Substitutions in a nanobody against a DUF2087 domain

The target was a DUF2087 domain-containing protein from a Bacillota bacterium.

Target sequence: MEKKEKVLQTFMPGGQVKAWPAKLSKQLVILDELARDFELGISYEEKEVNDIIANRYEDYCLVRRMFVDLGFMRRENGVYQLLPEQNWPTYVGEE

Starting nanobody, numbered sequentially along the chain: QVQLQESGGGLVQAGGSLRLSCAASGNDAILLKMGWYRQAPGKEREFVASIRGEIRIKYADSVKGRFTISRDNAKNTVYLQMNSLKPEDTAVYYCAVEVFPDDPTAELLEYWGQGTQVTVSS

Computed backbone of the complex, before any changes:
């Protein structure tokens, strides 16, 4: 999408998160991009999740918490799994 | 702030069907769970159905097999298809959404619509 590409160019130039957006809609774009580093059907330990996120953004704790809180992932007994894309959170409001 | 607009209610004979819709709008909010509750006159509001994402669905026992909840995430709209309606389904049906809090220590925020009347005649 055109708007998604603009957000990524602004906040993730070169694939690295350079700044965390203040607006929730833009945060979701970043999180959506980061979630795509994970595969469906794979179980990840917390350190593995941290390491994968850390390739993109130094604040992996923020992202890992948001993945679970927003429904990109579920966590059970210290094990993380990506949820299918059609179940990811949605945004209401302006862009 | 999230605003909810229900539609689709009305009068129907027992055995009939209705489809409720609830569209969410607002400013800068992330929607987690959407659902339906109902309240008959003189009774407490009761849970009907909820959906988180597109696969985490729950139903009240009294509606299982007759009602189907679904969600169009692109439109931030939740639907309730009500089949095989009974007079006991007569109630005001409320849409509710659970919204992600900005403060991680805060409780989840719930927003409610104004309700739509469903009347099932025998």
């Amino acid at each position: 999408m055109e708007k998604k590409e603009k957000v990524l160019q602004t906040f993730m130039p070169g694939g690295q998160v350079k700044a965390w957006p203040a607006k929730l809609s833009k945060q979701l774009v970043i999180l959506d991009e980061l979630a795509r580093d994970f595969e469906l059907g794979i179980s990840y330990e917390e350190k593995e999740v941290n390491d994968i996120i850390a390739n993109r953004y130094e604040d992996y704790c923020l992202v890992r918490r948001m993945f679970v809180d927003l429904g990109f992932m579920r966590r059970e007994n210290g094990v993380y799994q990506l949820l299918p894309e059609q179940n990811w959170p949605t945004y209401v409001g302006e862009e | 702030q999230v605003q909810l607009q229900e539609s689709g209610g009305g009068l129907v004979q027992a055995g009939g069907s209705l489809r409720l819709s609830c569209a969410a709008s607002g400013n800068d909010a992330i929607l987690l769970k959407m659902g339906w509750y109902r309240q008959a006159p003189g009774k407490e509001r009761e849970f009907v159905a909820s959906i988180r994402g597109e696969i985490r669905i729950k139903y009240a026992d009294s509606v299982k097999g007759r009602f189907t909840i679904s969600r169009d995430n692109a439109k931030n709209t939740v639907y309730l298809q009500m089949n095989s309606l009974k007079p006991e389904d007569t109630a005001v049906y409320y849409c509710a959404v659970e919204v992600f809090p900005d403060d991680p220590t805060a409780e989840l925020l719930e927003y409610w619509g104004q309700g739509t009347q469903v009347t099932v005649s025998s």

All structures and changes in binding were computed, not measured.

Candidate 1. The binder received D28->W and I30->L in CDR1 and E54->L in CDR2. The starting design had no reliable placement on the target, so the old residues had no assignable contacts. The set was annotated as affinity-reducing in the prediction. It too lacked a reliable placement, leaving the loss unexplained.

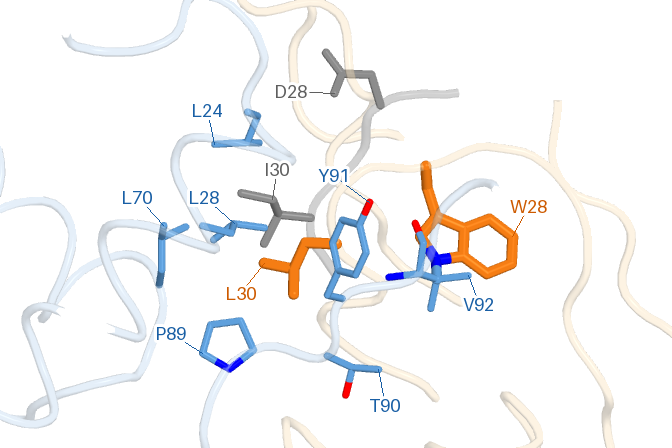
I30->L and D28->W near target L24, L28, Y91 and V92, with old side chains gray, new ones orange and target residues blue. The close-ups each come from a single predicted structure, whose polar contacts are dashed; the text goes by what most predictions agree on, which may be fewer bonds.

Candidate 2. A29->T in CDR1 and G53->R in CDR2 replaced two small residues with no established contacts. Carrying them, the nanobody was predicted to be a weaker binder than the parent sequence. No dependable complex emerged to show why.

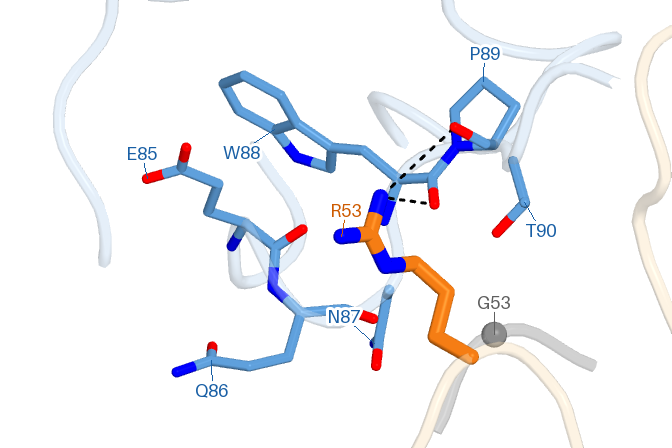
G53->R near target Q86, N87 and W88.

Candidate 3. L31->I in CDR1 and D102->E in CDR3 were conservative substitutions, again at positions without known contacts. The computed outcome was a binder on par with the parent sequence, which was retained. Contacts could now be read, however: I31 formed a backbone-to-backbone hydrogen bond with target T90 and packed against target V92, while E102 grazed target L24. This suggested that CDR1 could lie along the target's T90–V92 strand.

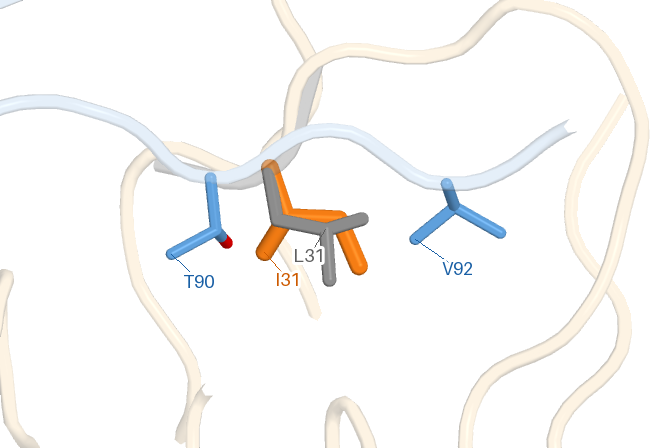
L31->I with target T90 and V92.

Candidate 4. I30->L and L32->N changed two hydrophobic CDR1 residues whose partners were undefined. After these substitutions, the binder was expected to bind more loosely. Asparagine removed nonpolar surface, but without a trustworthy pose the cause stayed open.

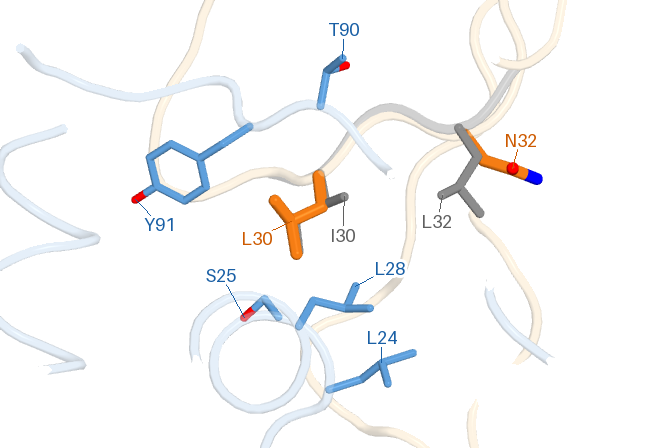
I30->L and L32->N near target L24, L28 and Y91, with the old binder laid onto the new pose.

Candidate 5. A29->Y in CDR1 and E54->T in CDR2 replaced residues with no settled contacts. Compared with the parent sequence, the pair produced tighter predicted binding. Y29 packed on target V92 and hydrogen-bonded to it backbone to backbone. T54 hydrogen-bonded to the backbone of target Q86 and, through its own backbone, to target N87. Both loops thus appeared anchored, though neither substitution could be credited alone. This candidate became the parent sequence.

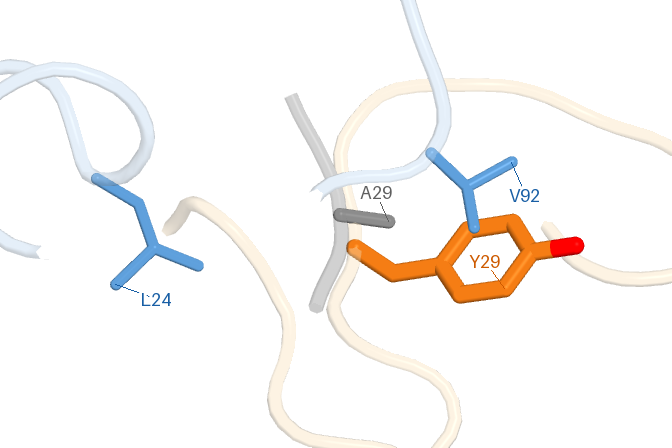
A29->Y with target L24 and V92.

Candidate 6. Y29->R replaced the ring resting on target V92, and G53->D replaced a glycine that brushed target N87. For modelled binding, the pair was strongly detrimental. The complex no longer had a credible pose. Arginine may have suited the nonpolar valine poorly, or the CDR2 turn may have needed glycine's flexibility.

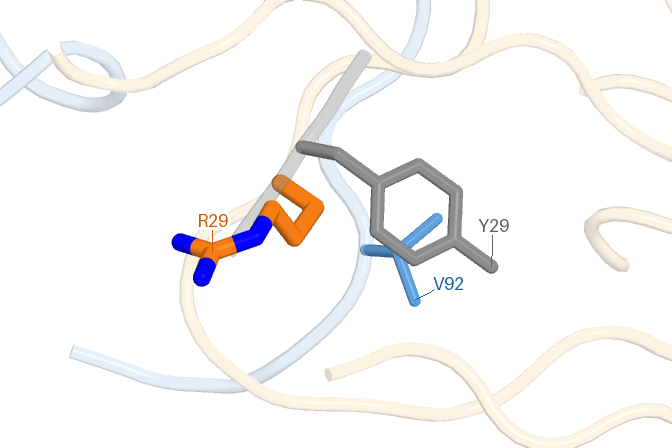
Y29->R with target V92.

Candidate 7. I30->M altered a residue nestled against target L24, L28 and L70, and G53->N altered the glycine beside target N87. The computed annotation was strongly affinity-reducing, and no reliable pose remained. Flexible methionine may have fitted the leucine patch less well than branched isoleucine, or a side chain at position 53 may have crowded the turn.

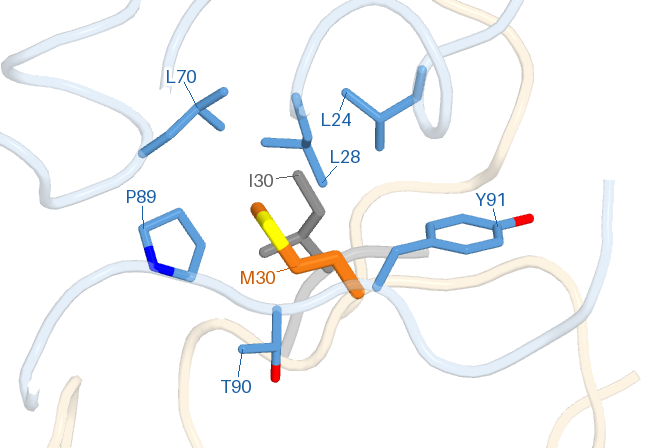
I30->M with target L24, L28 and L70.

Candidate 8. G26->T and Y29->H changed two CDR1 residues at target V92, which the glycine touched lightly and the tyrosine both packed against and hydrogen-bonded. With them, the nanobody was predicted to be a much weaker binder than the parent sequence. Its placement became uncertain. The smaller, more polar histidine possibly covered the valine less well, and threonine could have constrained the loop.

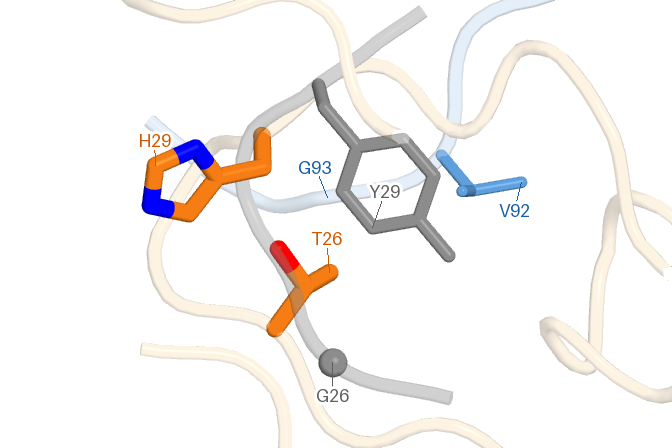
Y29->H and G26->T with target V92 and G93.

Candidate 9. The substitutions were D28->N, L31->I and I55->G. Binder D28 had formed a salt bridge with target K23, a hydrogen bond with Y91 and a backbone pairing with V92. Binder L31 had grazed target T90 and V92, and binder I55 had packed on target P84, Q86 and N87. The predicted outcome was a far looser binder, with no dependable pose. Removing both a charge and a packing side chain plausibly weakened CDR1 and CDR2 together.

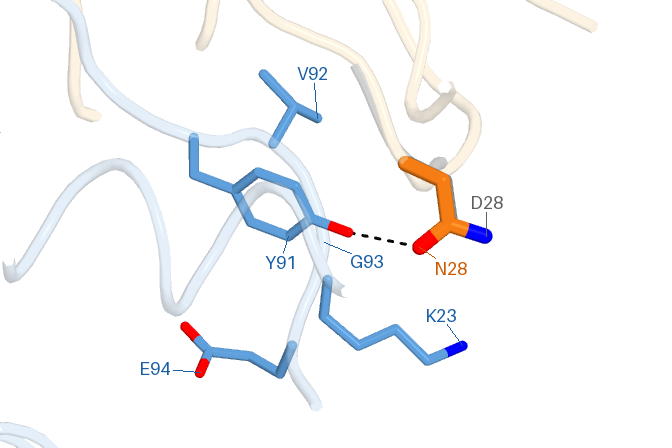
D28->N with target K23, Y91 and V92.

Candidate 10. G26->A changed the glycine skimming target V92, and D28->T changed the aspartate bonded to target K23, Y91 and V92. Afterwards, the binder was expected to bind much more loosely, and it could not be placed with confidence. Neutral threonine could not form the salt bridge, a possible cause, although the loss of G26 had now also featured in two setbacks.

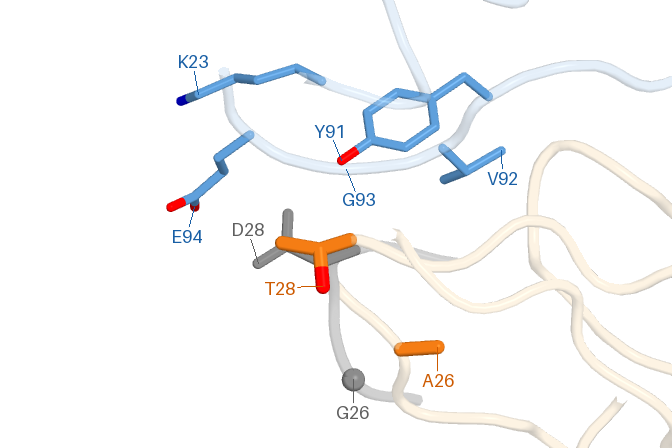
D28->T and G26->A with target K23, Y91 and V92.

Candidate 11. D28->E, R56->K and E107->K were combined. Binder D28 had engaged target K23, Y91 and V92; R56 had packed on target L83, near the like-charged target R74; E107 in CDR3 had no persistent contact. Relative to the parent sequence, the set produced looser predicted binding. E28 kept the salt bridge and backbone pairing but lost the hydrogen bond to Y91, suggesting that length mattered as well as charge. K56 left L83 and only brushed target N87, and K107 stayed unengaged.

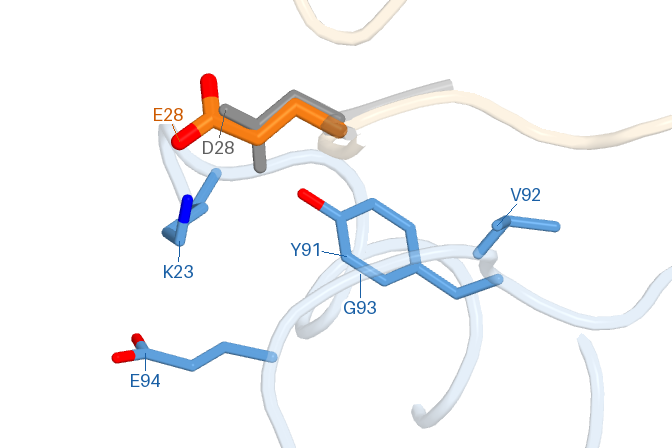
D28->E with target K23, Y91 and V92.

Candidate 12. R52->G and T54->E in CDR2 were joined by A106->L in CDR3. R52 had grazed target N87, T54 had hydrogen-bonded to target Q86 and N87, and A106 had no lasting contact. For predicted binding, the set was strongly beneficial. The pose shifted: the G52 backbone hydrogen-bonded to target N87, E54 packed on target V68, and L106 packed on target L24. Binder I30, L31 and I51 gained packing on target S25, V92 and Q86, respectively, while binder N27, I30 and I55 lost it on target G93, L70 and P84. Removing the bulky arginine may have let CDR2 settle closer while leucine extended the hydrophobic contact, but the contributions were not separated. This candidate became the parent sequence, with position 54 back at its original glutamate.

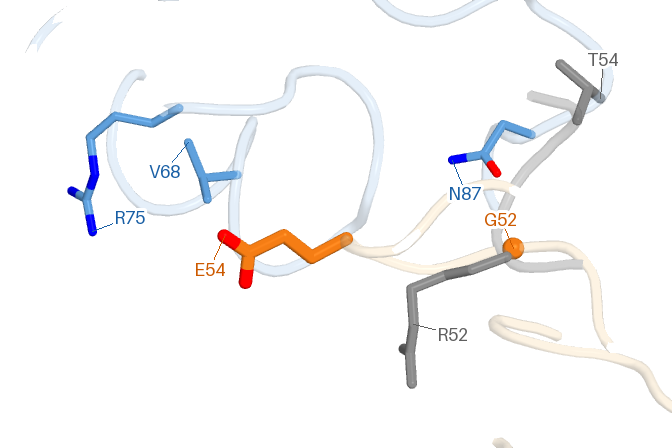
T54->E and R52->G with target V68, R75 and N87, with the old binder laid onto the new pose.

Candidate 13. D28->N and L31->I were tested in this new setting. D28 had hydrogen-bonded to target Y91 and the V92 backbone, now without the K23 salt bridge; L31 had paired with the target T90 backbone and packed on V92. The prediction marked the pair as strongly affinity-reducing. Both new residues kept those contacts, yet binder I30 lost its packing on target S25, and framework N73 lost a hydrogen bond to the target W88 backbone. A subtle displacement was possible, but the contacts explained little of so large a drop.

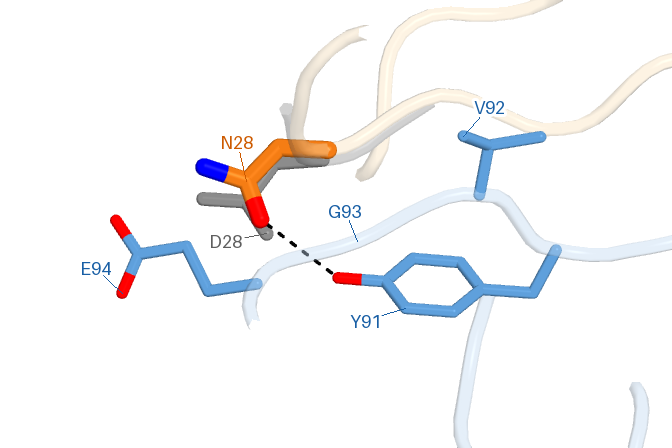
D28->N with target Y91 and V92.

Candidate 14. D28->N was combined with I30->V and R56->I. D28 had bonded to target Y91 and V92, I30 had packed on target L24, S25, L28 and Y91, and R56 had rested on target P84 and N87. Carrying all three, the nanobody was modelled as a weaker binder than the parent sequence. N28 preserved its hydrogen bonds, and I56 packed on target L83 and N87. V30 reached only L24 and L28, so the shorter side chain probably underfilled its site.

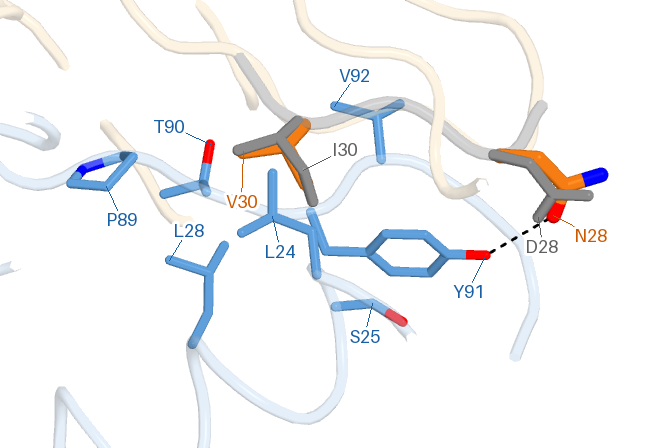
I30->V and D28->N with target L24, S25, L28 and Y91.

Candidate 15. D28->N and I30->V were made without the change at position 56, at the same CDR1 residues that engaged target Y91, V92 and the patch around L24. The computed outcome was a binder far looser than the parent sequence. N28 again kept its bonds, while V30 packed on target L24, L28 and P89 but missed S25 and Y91. The milder loss in candidate 14 suggested that R56->I had partly compensated there, perhaps through hydrophobic contact with target L83.

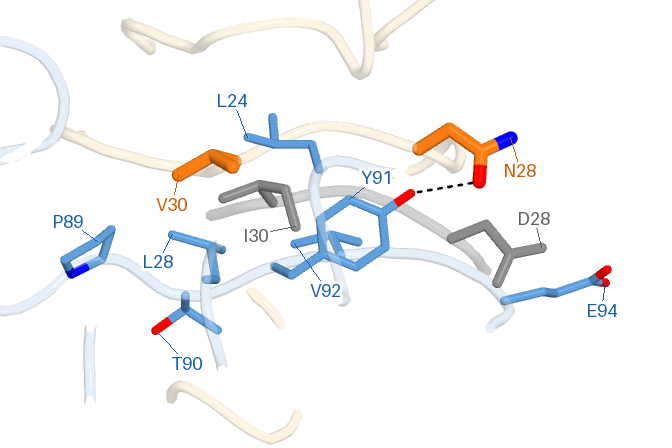
I30->V and D28->N with target L24, L28, P89 and Y91.

Candidate 16. D28->N, I30->V and L31->I together altered residues that held the target's T90–V92 strand and the patch around L24. After these substitutions, the binder was predicted to bind much more loosely. Unlike candidates 13 and 15, it had no reliable pose, suggesting that individually conservative changes accumulated in this loop.

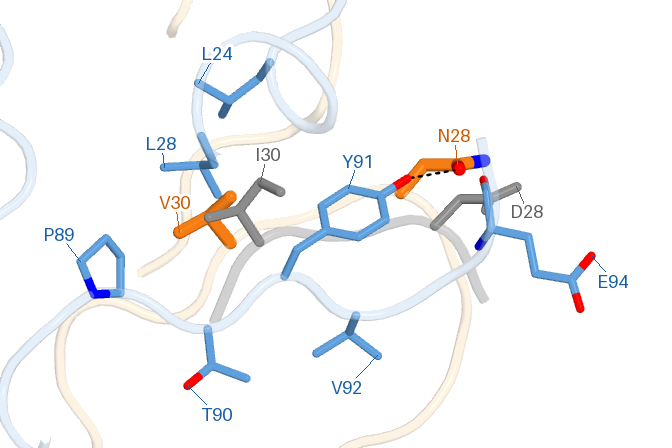
I30->V and D28->N with target L24, L28, Y91 and V92.

Candidate 17. The substitutions were Y29->A, I30->L and I51->T. Y29 had paired with and packed on target V92, I30 had contacted target L24, S25, L28 and Y91, and I51 in CDR2 had packed on target Q86. Against the parent sequence, they produced far looser predicted binding, and the pose became uncertain. Shrinking two packing residues and rebranching a third probably cost surface fit, though the individual effects were unknown.

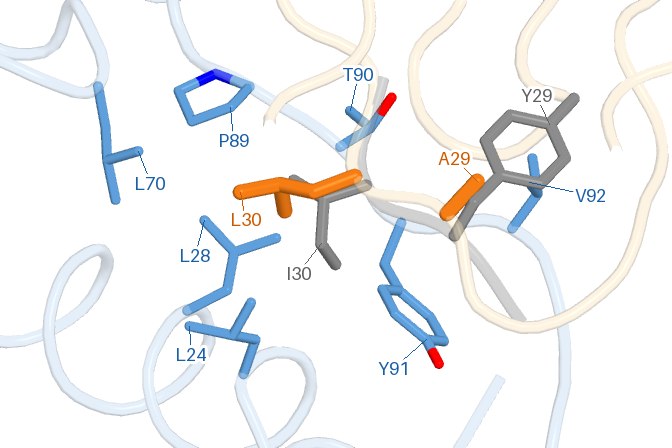
I30->L and Y29->A with target L24, L28, Y91 and V92.

The best design overall was candidate 12, which differed from the start by A29->Y, R52->G and A106->L. It was predicted to bind far better than the start, with a moderately confident interface.

Final sequence: QVQLQESGGGLVQAGGSLRLSCAASGNDYILLKMGWYRQAPGKEREFVASIGGEIRIKYADSVKGRFTISRDNAKNTVYLQMNSLKPEDTAVYYCAVEVFPDDPTLELLEYWGQGTQVTVSS

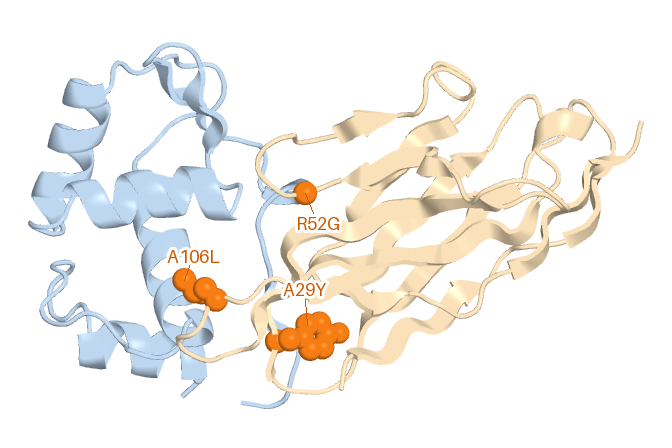
The whole final complex, with the target pale blue, the binder pale orange and side chains that differ from the start as orange spheres.

The predictions favored a binder that engaged three parts of this target. Along the target's T90–V92 strand, binder D28, Y29 and L31 supplied backbone hydrogen bonds, with a short acid at 28 reaching Y91 and an aromatic ring at 29 and leucine at 31 covering V92. The target's L24, L28 and L70 suited hydrophobic side chains, provided by binder I30, L32, F100 and L106, while binder D102 hydrogen-bonded to neighboring target L24 and S25. Around target Q86 and N87, the models favored glycines at 52 and 53 for backbone hydrogen bonding, flanked by packing from I51 and R56. Framework R71, N73 and N76 added hydrogen bonds between target E85 and T90.

The predictions argued against replacing binder D28, Y29 or I30, even conservatively, adding side chains at G26 or G53, and shrinking I51 or I55. Because every candidate carried several substitutions, these preferences described combinations more firmly than single residues.